# Shaping a nanobody to a helical Sel1 repeat surface

A largely helical protein surface poses a mixed chemical problem. Its aliphatic and aromatic side chains reward close packing, while the polar and charged groups among them need suitable partners if they are to give up water. A binder must serve both with the same few loops. Here the target was a bacterial Sel1 repeat-containing protein, possibly one domain of it, and the binder was a nanobody of 122 residues.

Target sequence: MATEELIKMKGDRLYKKALYEAQINNDNDAAFKLLTKSIGYKNPKAYYALGTWYLHGKHVEKNLELAIEYLNFSADGKYPEAFFDLGVCFEQGVGVKKDLDRAFEHYLQASLRGDKQSFYEVGRCYYHGIGVEKDQVLADYWLERAEELGITE

Starting nanobody: QVQLVESGGGVVQAGGSLRLSCAASGSIGRRSIMAWYRQAPGNVRRLVAAIPTADGFINYEDSVRGRFTISRDNAENTVSLQMNSLKPEDTAIYYCNVQLYGNPFIPVYTSWGQGTQVTVSS

Backbone model:
């Protein structure tokens, strides 16, 4: 319990330092090194950040296999945005075989864990029958919740 | 698209105060940094203060630290800049800015307001 909290604190501190280097100093090399140390403490936010860098080839050479692996580690840590990005990957077949059922499941998991952007995607899935049976009542519910959160697309 | 509308600029004597406000319309997503920049005559546009939605740091230019305070109202998607102890060198056009992020490390969209004039007379 106390040891796990210290590990989380160290990972979070390194992640925050990486964020400072990227956003304030515009220094992605420093941020990358700090994120790499932070994943050594299994920090899910750091896994997400590196995963999306590999997914898009930003700052690093694009590597879809590593991107999916890191996004999965981030999702194992219950980081909501990782579920969202995996949902997009399954919907589009990026780094994984296209699978609309898994896309919907990941969007739903993201929303249930508080990813507000995913409310729109869940509604869209119900509206169009993406990975789930079309259901206009549920679509309207989720899209209304997204709009209340300031998310319209 | 995010549109930004600034207000609160004007003319004030040295030592006085002004409060700038900027309202964002449209979706600002799950992550953004809202900021104020200023551009004095003959100079480049420079950061004054920035405030993130969640992860990140409130950042101030050194010359305004302790005098200016940036704040954010997430319910109304509004950022404000309280400017106290104003000096003639604070005279500039002040621009509201938003930087949207998909990943906290990958900016995906930026938008600027039209600017509001602040003039500090000596």
């Amino acid at each position: 319990m106390a040891t796990e909290e210290l590990i989380k604190m160290k990972g979070d501190r390194l992640y925050k330092k990486a964020l400072y280097e990227a956003q304030i100093n515009n220094d992605n090399d420093a941020a990358f090194k700090l994120l790499t140390k932070s994943i050594g403490y299994k920090n899910p936010k750091a896994y997400y950040a590196l995963g999306t860098w590999y997914l898009h080839g930003k700052h690093v050479e694009k590597n879809l296999e590593l991107a999916i692996e890191y996004l999965n580690f981030s999702a194992d840590g219950k980081y909501p945005e990782a579920f969202f990005d995996l949902g997009v990957c399954f919907e589009q077949g990026v780094g994984v075989k296209k699978d609309l059922d898994r896309a919907f499941e990941h969007y739903l998991q993201a929303s249930l864990r508080g990813d507000k952007q995913s409310f729109y995607e869940v509604g869209r899935c119900y509206y169009h029958g993406i990975g789930v049976e079309k259901d206009q009542v549920l679509a309207d519910y989720w899209l209304e919740r997204a709009e209340e959160l300031g998310i319209t697309e | 698209q995010v549109q930004l509308v600034e207000s609160g600029g004007g003319v004030v004597q040295a030592g006085g105060s002004l409060r700038l406000s900027c309202a964002a319309s449209g979706s600002i997503g799950r992550r953004s940094i809202m900021a104020w920049y200023r551009q004095a005559p003959g100079n480049v546009r420079r950061l004054v203060a920035a405030i993130p939605t969640a992860d990140g740091f409130i950042n101030y230019e050194d010359s305004v630290r302790g005098r200016f305070t940036i704040s954010r109202d997430n319910a109304e998607n509004t950022v404000s800049l309280q400017m106290n102890s104003l000096k003639p060198e604070d005279t500039a056009i002040y621009y509201c800015n938003v930087q949207l992020y998909g990943n906290p490390f990958i900016p995906v969209y930026t938008s600027w307001g039209q600017g509001t004039q602040v003039t500090v007379s000596s």

All structures and effects on binding described here were computational predictions, not measurements. Residues are numbered sequentially along each chain, without an antibody numbering scheme. Every replacement was made in the nanobody, and each variant was compared with the parent sequence, meaning the best design up to that point.

## The CDR2 loop

The first variant carried D to Y at position 55, where the aspartate formed a salt bridge with target K45. The predicted consequence was poorer binding, and the parent sequence was kept. No reliable pose emerged for the variant. A bulky, neutral ring may have been a poor substitute for a carboxylate here, although charge and size could not be separated.

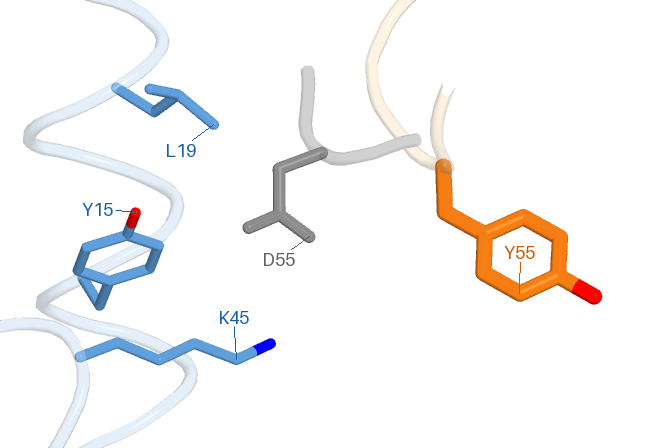
D to Y at position 55, laid onto the parent's pose near target Y15, L19 and K45, with the old side chain gray, the new one orange and target residues blue. Each close-up shows one of several predicted models, with close polar atoms joined by dashes; some don't hold up in repeat predictions, and the text doesn't count them.

The replacement T to S at position 53 removed a methyl group from a residue with no steady target contact. Relative to the parent sequence, it was predicted to favor complex formation strongly, and it was carried forward. The serine made no steady contact either, but binder R30 gained packing against target F84, and binder F57 gained a backbone hydrogen bond to target Q23. The smaller side chain may have let the loops settle differently, which would make the benefit indirect.

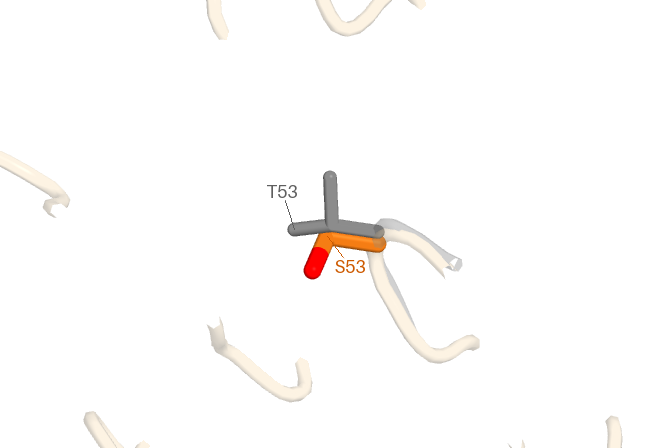
T to S at position 53, with no target residue close enough to be drawn.

## The CDR1 and CDR3 contacts

One variant combined R to Y at position 31, I to Y at position 33, N to I at position 103 and P to V at position 104. In the parent, R31 formed a hydrogen bond with target Y79 and a salt bridge with E81, and I33 rested on target Q23. Binder N103 packed against target A49 and T52, with hydrogen bonds to T52 and the A49 backbone, while P104 only grazed target Y15, L19 and Y48. The modelled binder was likely much looser and was set aside. It could not be placed with confidence. Lost polar contacts or a less constrained CDR3 might have contributed, but no single replacement could be blamed.

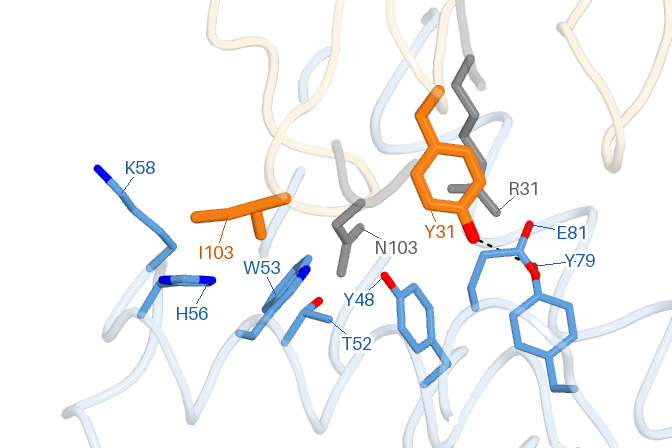
N to I at position 103 and R to Y at position 31, with target residues including Y48, T52, Y79 and E81.

Another combined R to Y at position 30, R to N at position 31, I to V at position 33 and F to L at position 105. Binder R30 packed against target E81 and F84 and formed salt bridges with E81 and D115, while R31 and I33 made the contacts just described. Binder F105 sat in a pocket lined by target Y15, A18, L19, A22, A31, L35, A49 and W53. With these replacements, affinity was expected to fall sharply, so the parent stood. The position of the nanobody became uncertain. Both CDR1 charges and the ring in the pocket had gone at once, leaving their separate roles unresolved.

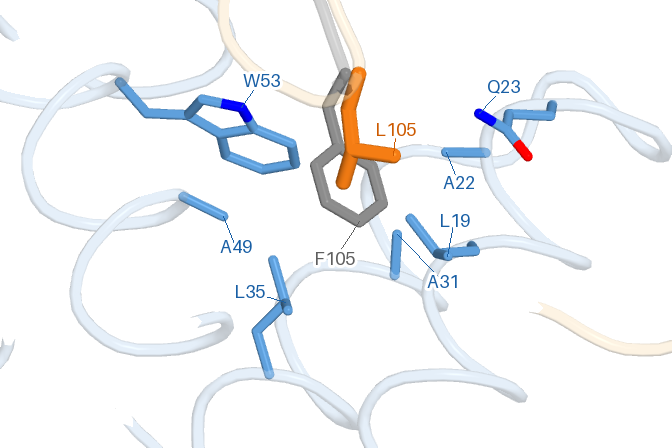
F to L at position 105, with target residues including L19, A22, L35 and W53.

## CDR2 and CDR3 along the target helices

The replacement N to Q at position 59 lengthened an amide side chain that lay against target I24. Owing to this change, the complex was predicted to weaken greatly, and the variant was dropped. It had no dependable pose, and the modest contact with I24 did not explain so large an effect.

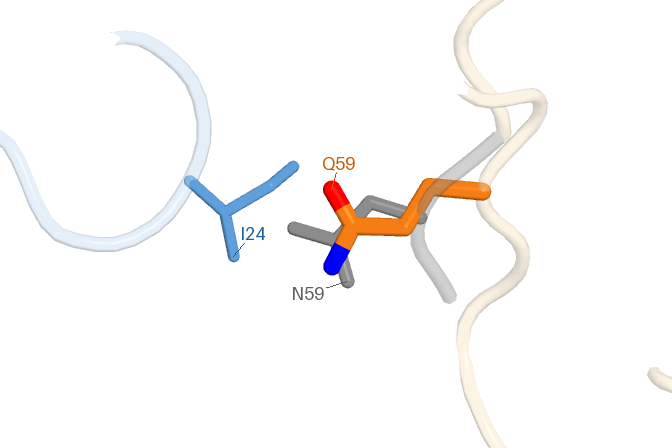
N to Q at position 59, beside target I24.

The same N to Q at position 59 was then joined by Q to R at position 99, Y to F at position 101 and N to T at position 103. Binder Q99 and Y101 had no steady target contacts, whereas N59 touched target I24 and N103 hydrogen-bonded to target T52 and the A49 backbone. When the binder took on this set, its predicted engagement was enhanced, and all four replacements entered the parent sequence.

Binder Q59 still lay against I24, and R99 and F101 made no steady contacts. T103 gave up the asparagine's hydrogen bonds and packed against target T52 and H56. Binder P104 now packed against target Y48, A49 and T52, while F105 lost its contact with A49. A reseated CDR3 tip was a plausible explanation, but no one replacement could be credited. Since glutamine at position 59 had fared badly alone, its effect appeared to depend on the accompanying changes.

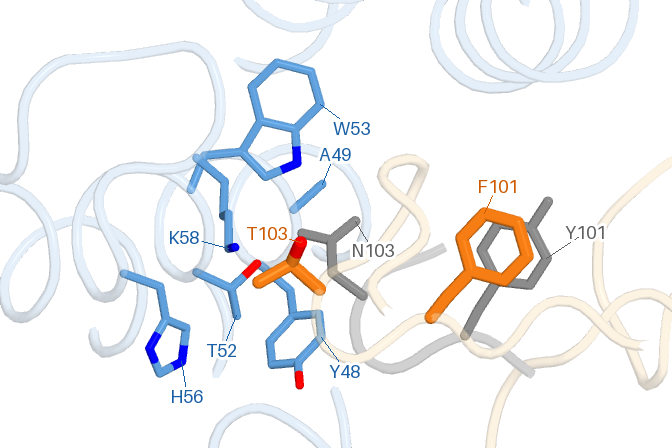
N to T at position 103 and Y to F at position 101, with target residues including Y48, A49, T52 and H56.

The replacement D to E at position 55 kept the charge of the aspartate paired with target K45 and extended it by a methylene group. The computed consequence was improved binding, and this variant became the parent sequence. The glutamate no longer bridged to K45. Instead it formed a hydrogen bond with target Y15 and packed against Y15 and L19. That salt bridge was thus dispensable, and its loss alone was unlikely to account for the tyrosine result. The position seemed to suit a slender acidic chain long enough to reach Y15.

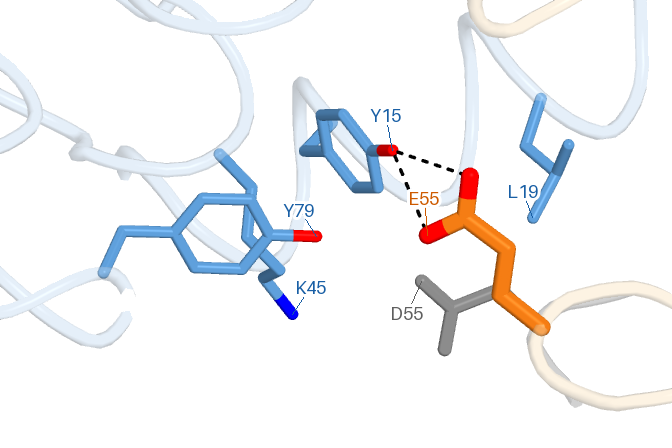
D to E at position 55, with target Y15, L19, K45 and Y79.

A further variant combined E to D at position 55, F to Y at position 57, F to E at position 105 and I to M at position 106. Binder E55 contacted target Y15 and L19, and F57 lay across target L19, Y20 and Q23, with a backbone hydrogen bond to Q23. Binder F105 filled its pocket, and I106 rested on target W53 and K58. Relative to the parent, the set was predicted to disfavor complex formation strongly, and it was not retained. No trustworthy arrangement of the complex was found. Burying a carboxylate in a nonpolar pocket is generally costly, which made position 105 a suspect, although the variant also restored the less favored aspartate at position 55.

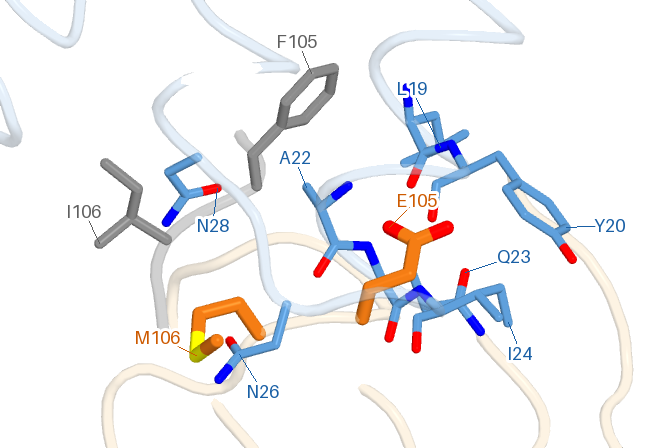
F to E at position 105 and I to M at position 106, laid onto the parent's pose, with target residues including L19, A22, Q23 and I24.

## CDR1 and its polar partners

The replacement R to I at position 31 altered the residue that hydrogen-bonded to target Y79 and paired with E81. This binder was predicted to be far looser than the parent, which was kept. The variant had no well-defined pose. An isoleucine side chain offers neither charge nor a hydrogen bond donor, so it presumably left both partners unserved.

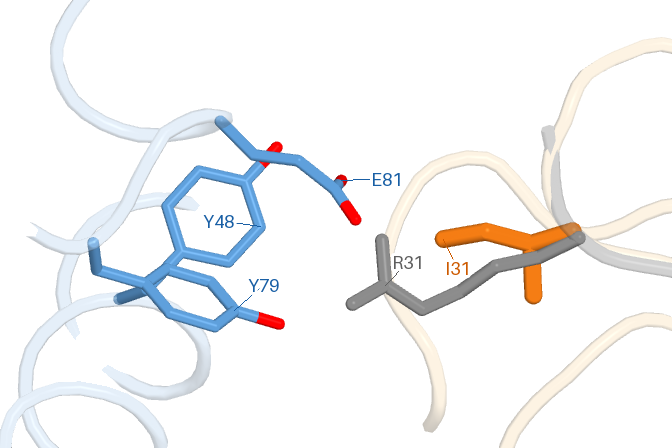
R to I at position 31, laid onto the parent's pose near target Y48, Y79 and E81.

Next door, R to S at position 30 changed an arginine that now packed against target E81, F84 and Q117 and formed a salt bridge with D115. With serine there, affinity was expected to decrease steeply, and the replacement was discarded. The complex could not be modelled with confidence. Serine probably lacked both the length to lie along this surface and the charge to complement D115.

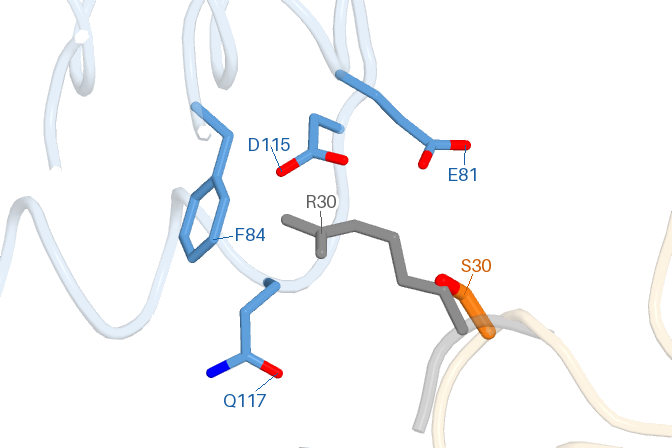
R to S at position 30, laid onto the parent's pose near target E81, F84, D115 and Q117.

The replacement I to V at position 33 trimmed a carbon from the side chain resting on target Q23. As a result the modelled complex weakened, and isoleucine stayed. The valine made no steady target contact, suggesting that the extra carbon was needed to span the gap.

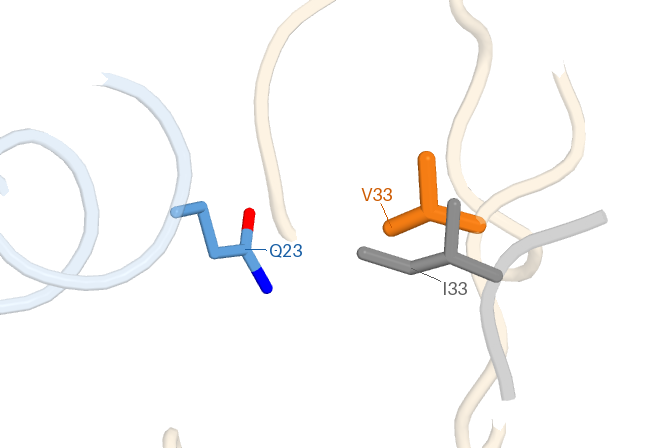
I to V at position 33, beside target Q23.

## The CDR3 tip and the acidic patch

The replacement T to Y at position 103 put a ring where threonine packed against target T52 and H56. With this change, predicted engagement was impaired, and the parent was retained. The tyrosine touched target H56 and K58 but no longer T52. Both asparagine and threonine had reached T52, so a compact residue appeared to fit closer to that helix.

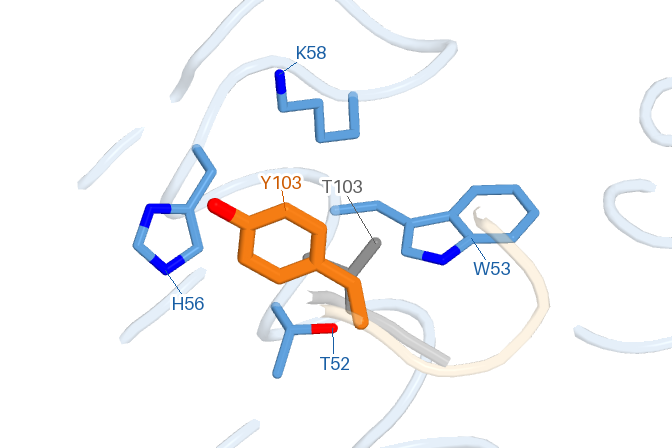
T to Y at position 103, with target T52, W53, H56 and K58.

The replacement F to I at position 105 exchanged the ring enclosed by target Y15, A18, L19, A22, A31, L35 and W53 for a branched aliphatic group. The predicted consequence was much poorer binding, so phenylalanine remained. No convincing pose was obtained. Hydrophobicity alone seemed insufficient, perhaps because a shorter, nonplanar side chain could not fill the pocket.

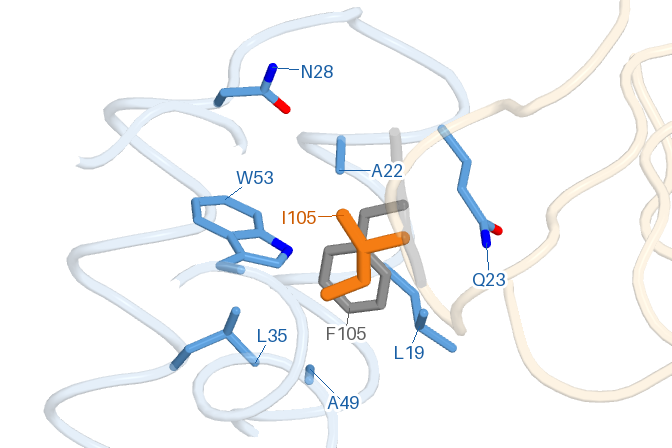
F to I at position 105, with target residues including L19, A22, L35 and W53.

Back in CDR1, R to Y at position 30 was tested alone, changing the partner of target E81, F84, D115 and Q117. Relative to the parent, it was computed to disfavor the complex heavily and was not adopted. Its placement on the target was unreliable. Tyrosine supplied the bulk that serine lacked, so the two results together pointed to a need for positive charge, flexible reach or both.

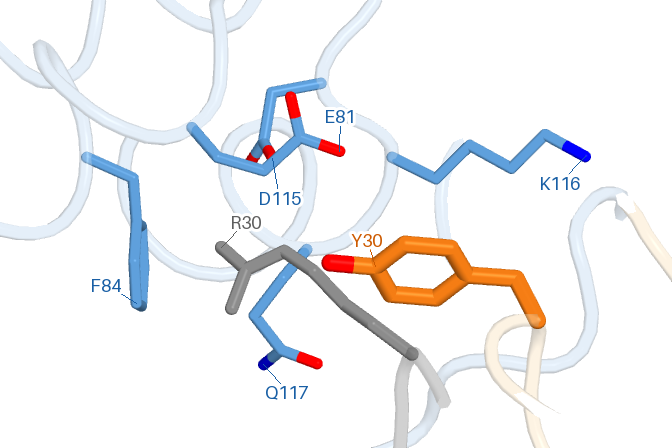
R to Y at position 30, with target E81, F84, D115, K116 and Q117.

The replacement F to W at position 105 enlarged the ring in the pocket around target L19, A22, L35 and W53. The binder was predicted to be much looser, and the parent again stood. Without a credible pose, crowding by the indole could only be inferred. Taken with isoleucine, the result suggested a pocket closely matched to a phenyl ring.

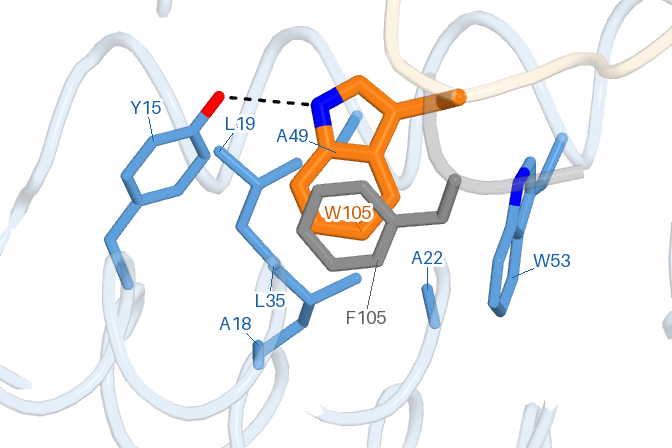
F to W at position 105, with target residues including Y15, A18, L35 and W53.

## Contacts around the pocket

The replacement F to L at position 57 changed the residue lying across target L19, Y20 and Q23. In this case affinity was expected to drop substantially, and the variant was set aside. The leucine kept the Y20 contact and the backbone hydrogen bond to Q23 and reached I24, but no longer packed against L19 or Q23. Elsewhere, binder R30 lost contact with target Q117, P104 with T52, and F105 with A31. The broad ring may therefore have helped seat the whole nanobody.

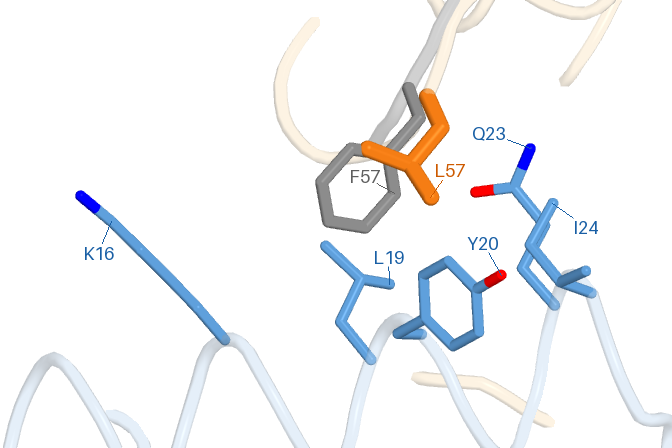
F to L at position 57, with target K16, L19, Y20, Q23 and I24.

The replacement R to S at position 31 offered a small hydroxyl in place of the group bound to target Y79 and E81. Owing to it, the complex was predicted to weaken severely, and arginine was kept. The pose was again uncertain. Polar serine and nonpolar isoleucine had both fared poorly, consistent with a need for a long, positively charged side chain.

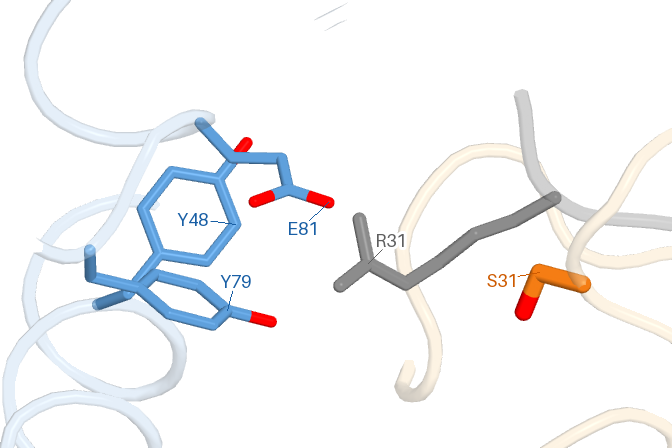
R to S at position 31, with target Y48, Y79 and E81.

Another variant combined R to I at position 30, G to S at position 56, P to F at position 104 and I to L at position 106. Binder R30 paired with target D115, and G56 lightly brushed target L19 and Q23. Binder P104 packed against target Y48, A49 and T52, with a backbone hydrogen bond to W53, while I106 lay on target W53 and K58. With this set, predicted engagement was greatly impaired, and the parent was unchanged. No secure pose was found. Losing R30 might have been enough, judging by the single replacements there, so little could be concluded about the other positions.

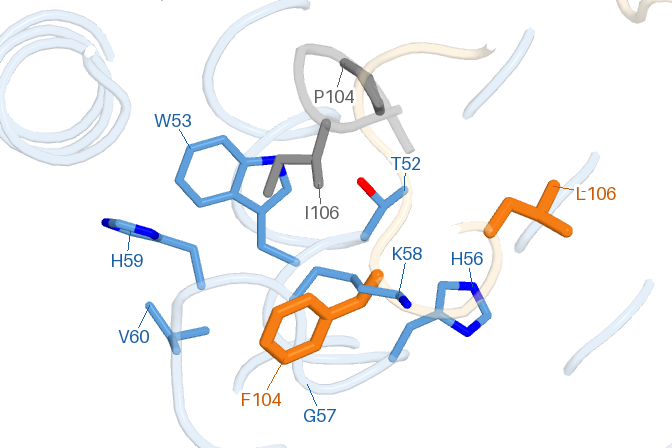
P to F at position 104 and I to L at position 106, laid onto the parent's pose, with target residues including T52, W53, H56 and K58.

## What the target surface favors

The best design overall carried T to S at position 53, D to E at position 55, N to Q at position 59, Q to R at position 99, Y to F at position 101 and N to T at position 103. It was predicted to bind far better than the starting nanobody, and its interface was modelled with confidence.

Final nanobody: QVQLVESGGGVVQAGGSLRLSCAASGSIGRRSIMAWYRQAPGNVRRLVAAIPSAEGFIQYEDSVRGRFTISRDNAENTVSLQMNSLKPEDTAIYYCNVRLFGTPFIPVYTSWGQGTQVTVSS

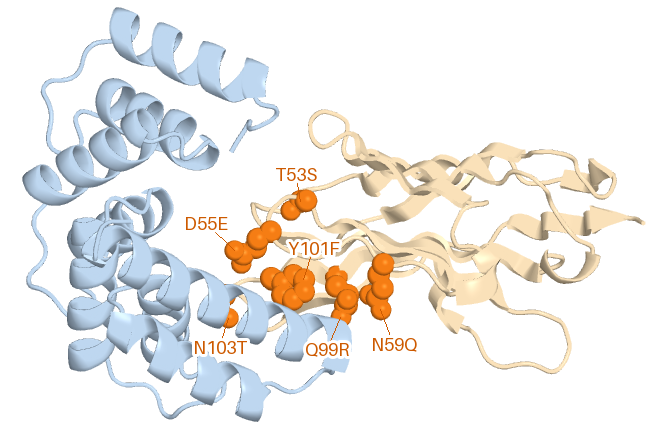
The final complex, with the target pale blue, the binder pale orange and side chains that differ from the start shown as orange spheres.

The predictions favored an interface carried by binder F105 in the nonpolar pocket, F57 across target L19, Y20 and Q23, and arginines at positions 30 and 31 facing target D115, E81 and Y79. Around these, they favored glutamate at position 55 to reach target Y15, isoleucine at position 33 to reach Q23, a compact residue at position 103 near T52, and serine over threonine at position 53. Binder P104 and I106 added packing but were never varied alone, and Q59, R99, F101 and T103 were supported as a set.

The changes to avoid, by the same predictions, were neutral replacements for either arginine, a smaller or larger side chain at position 105, an aliphatic substitute for F57, tyrosine at position 55 or 103, and glutamine at position 59 without its accompanying replacements.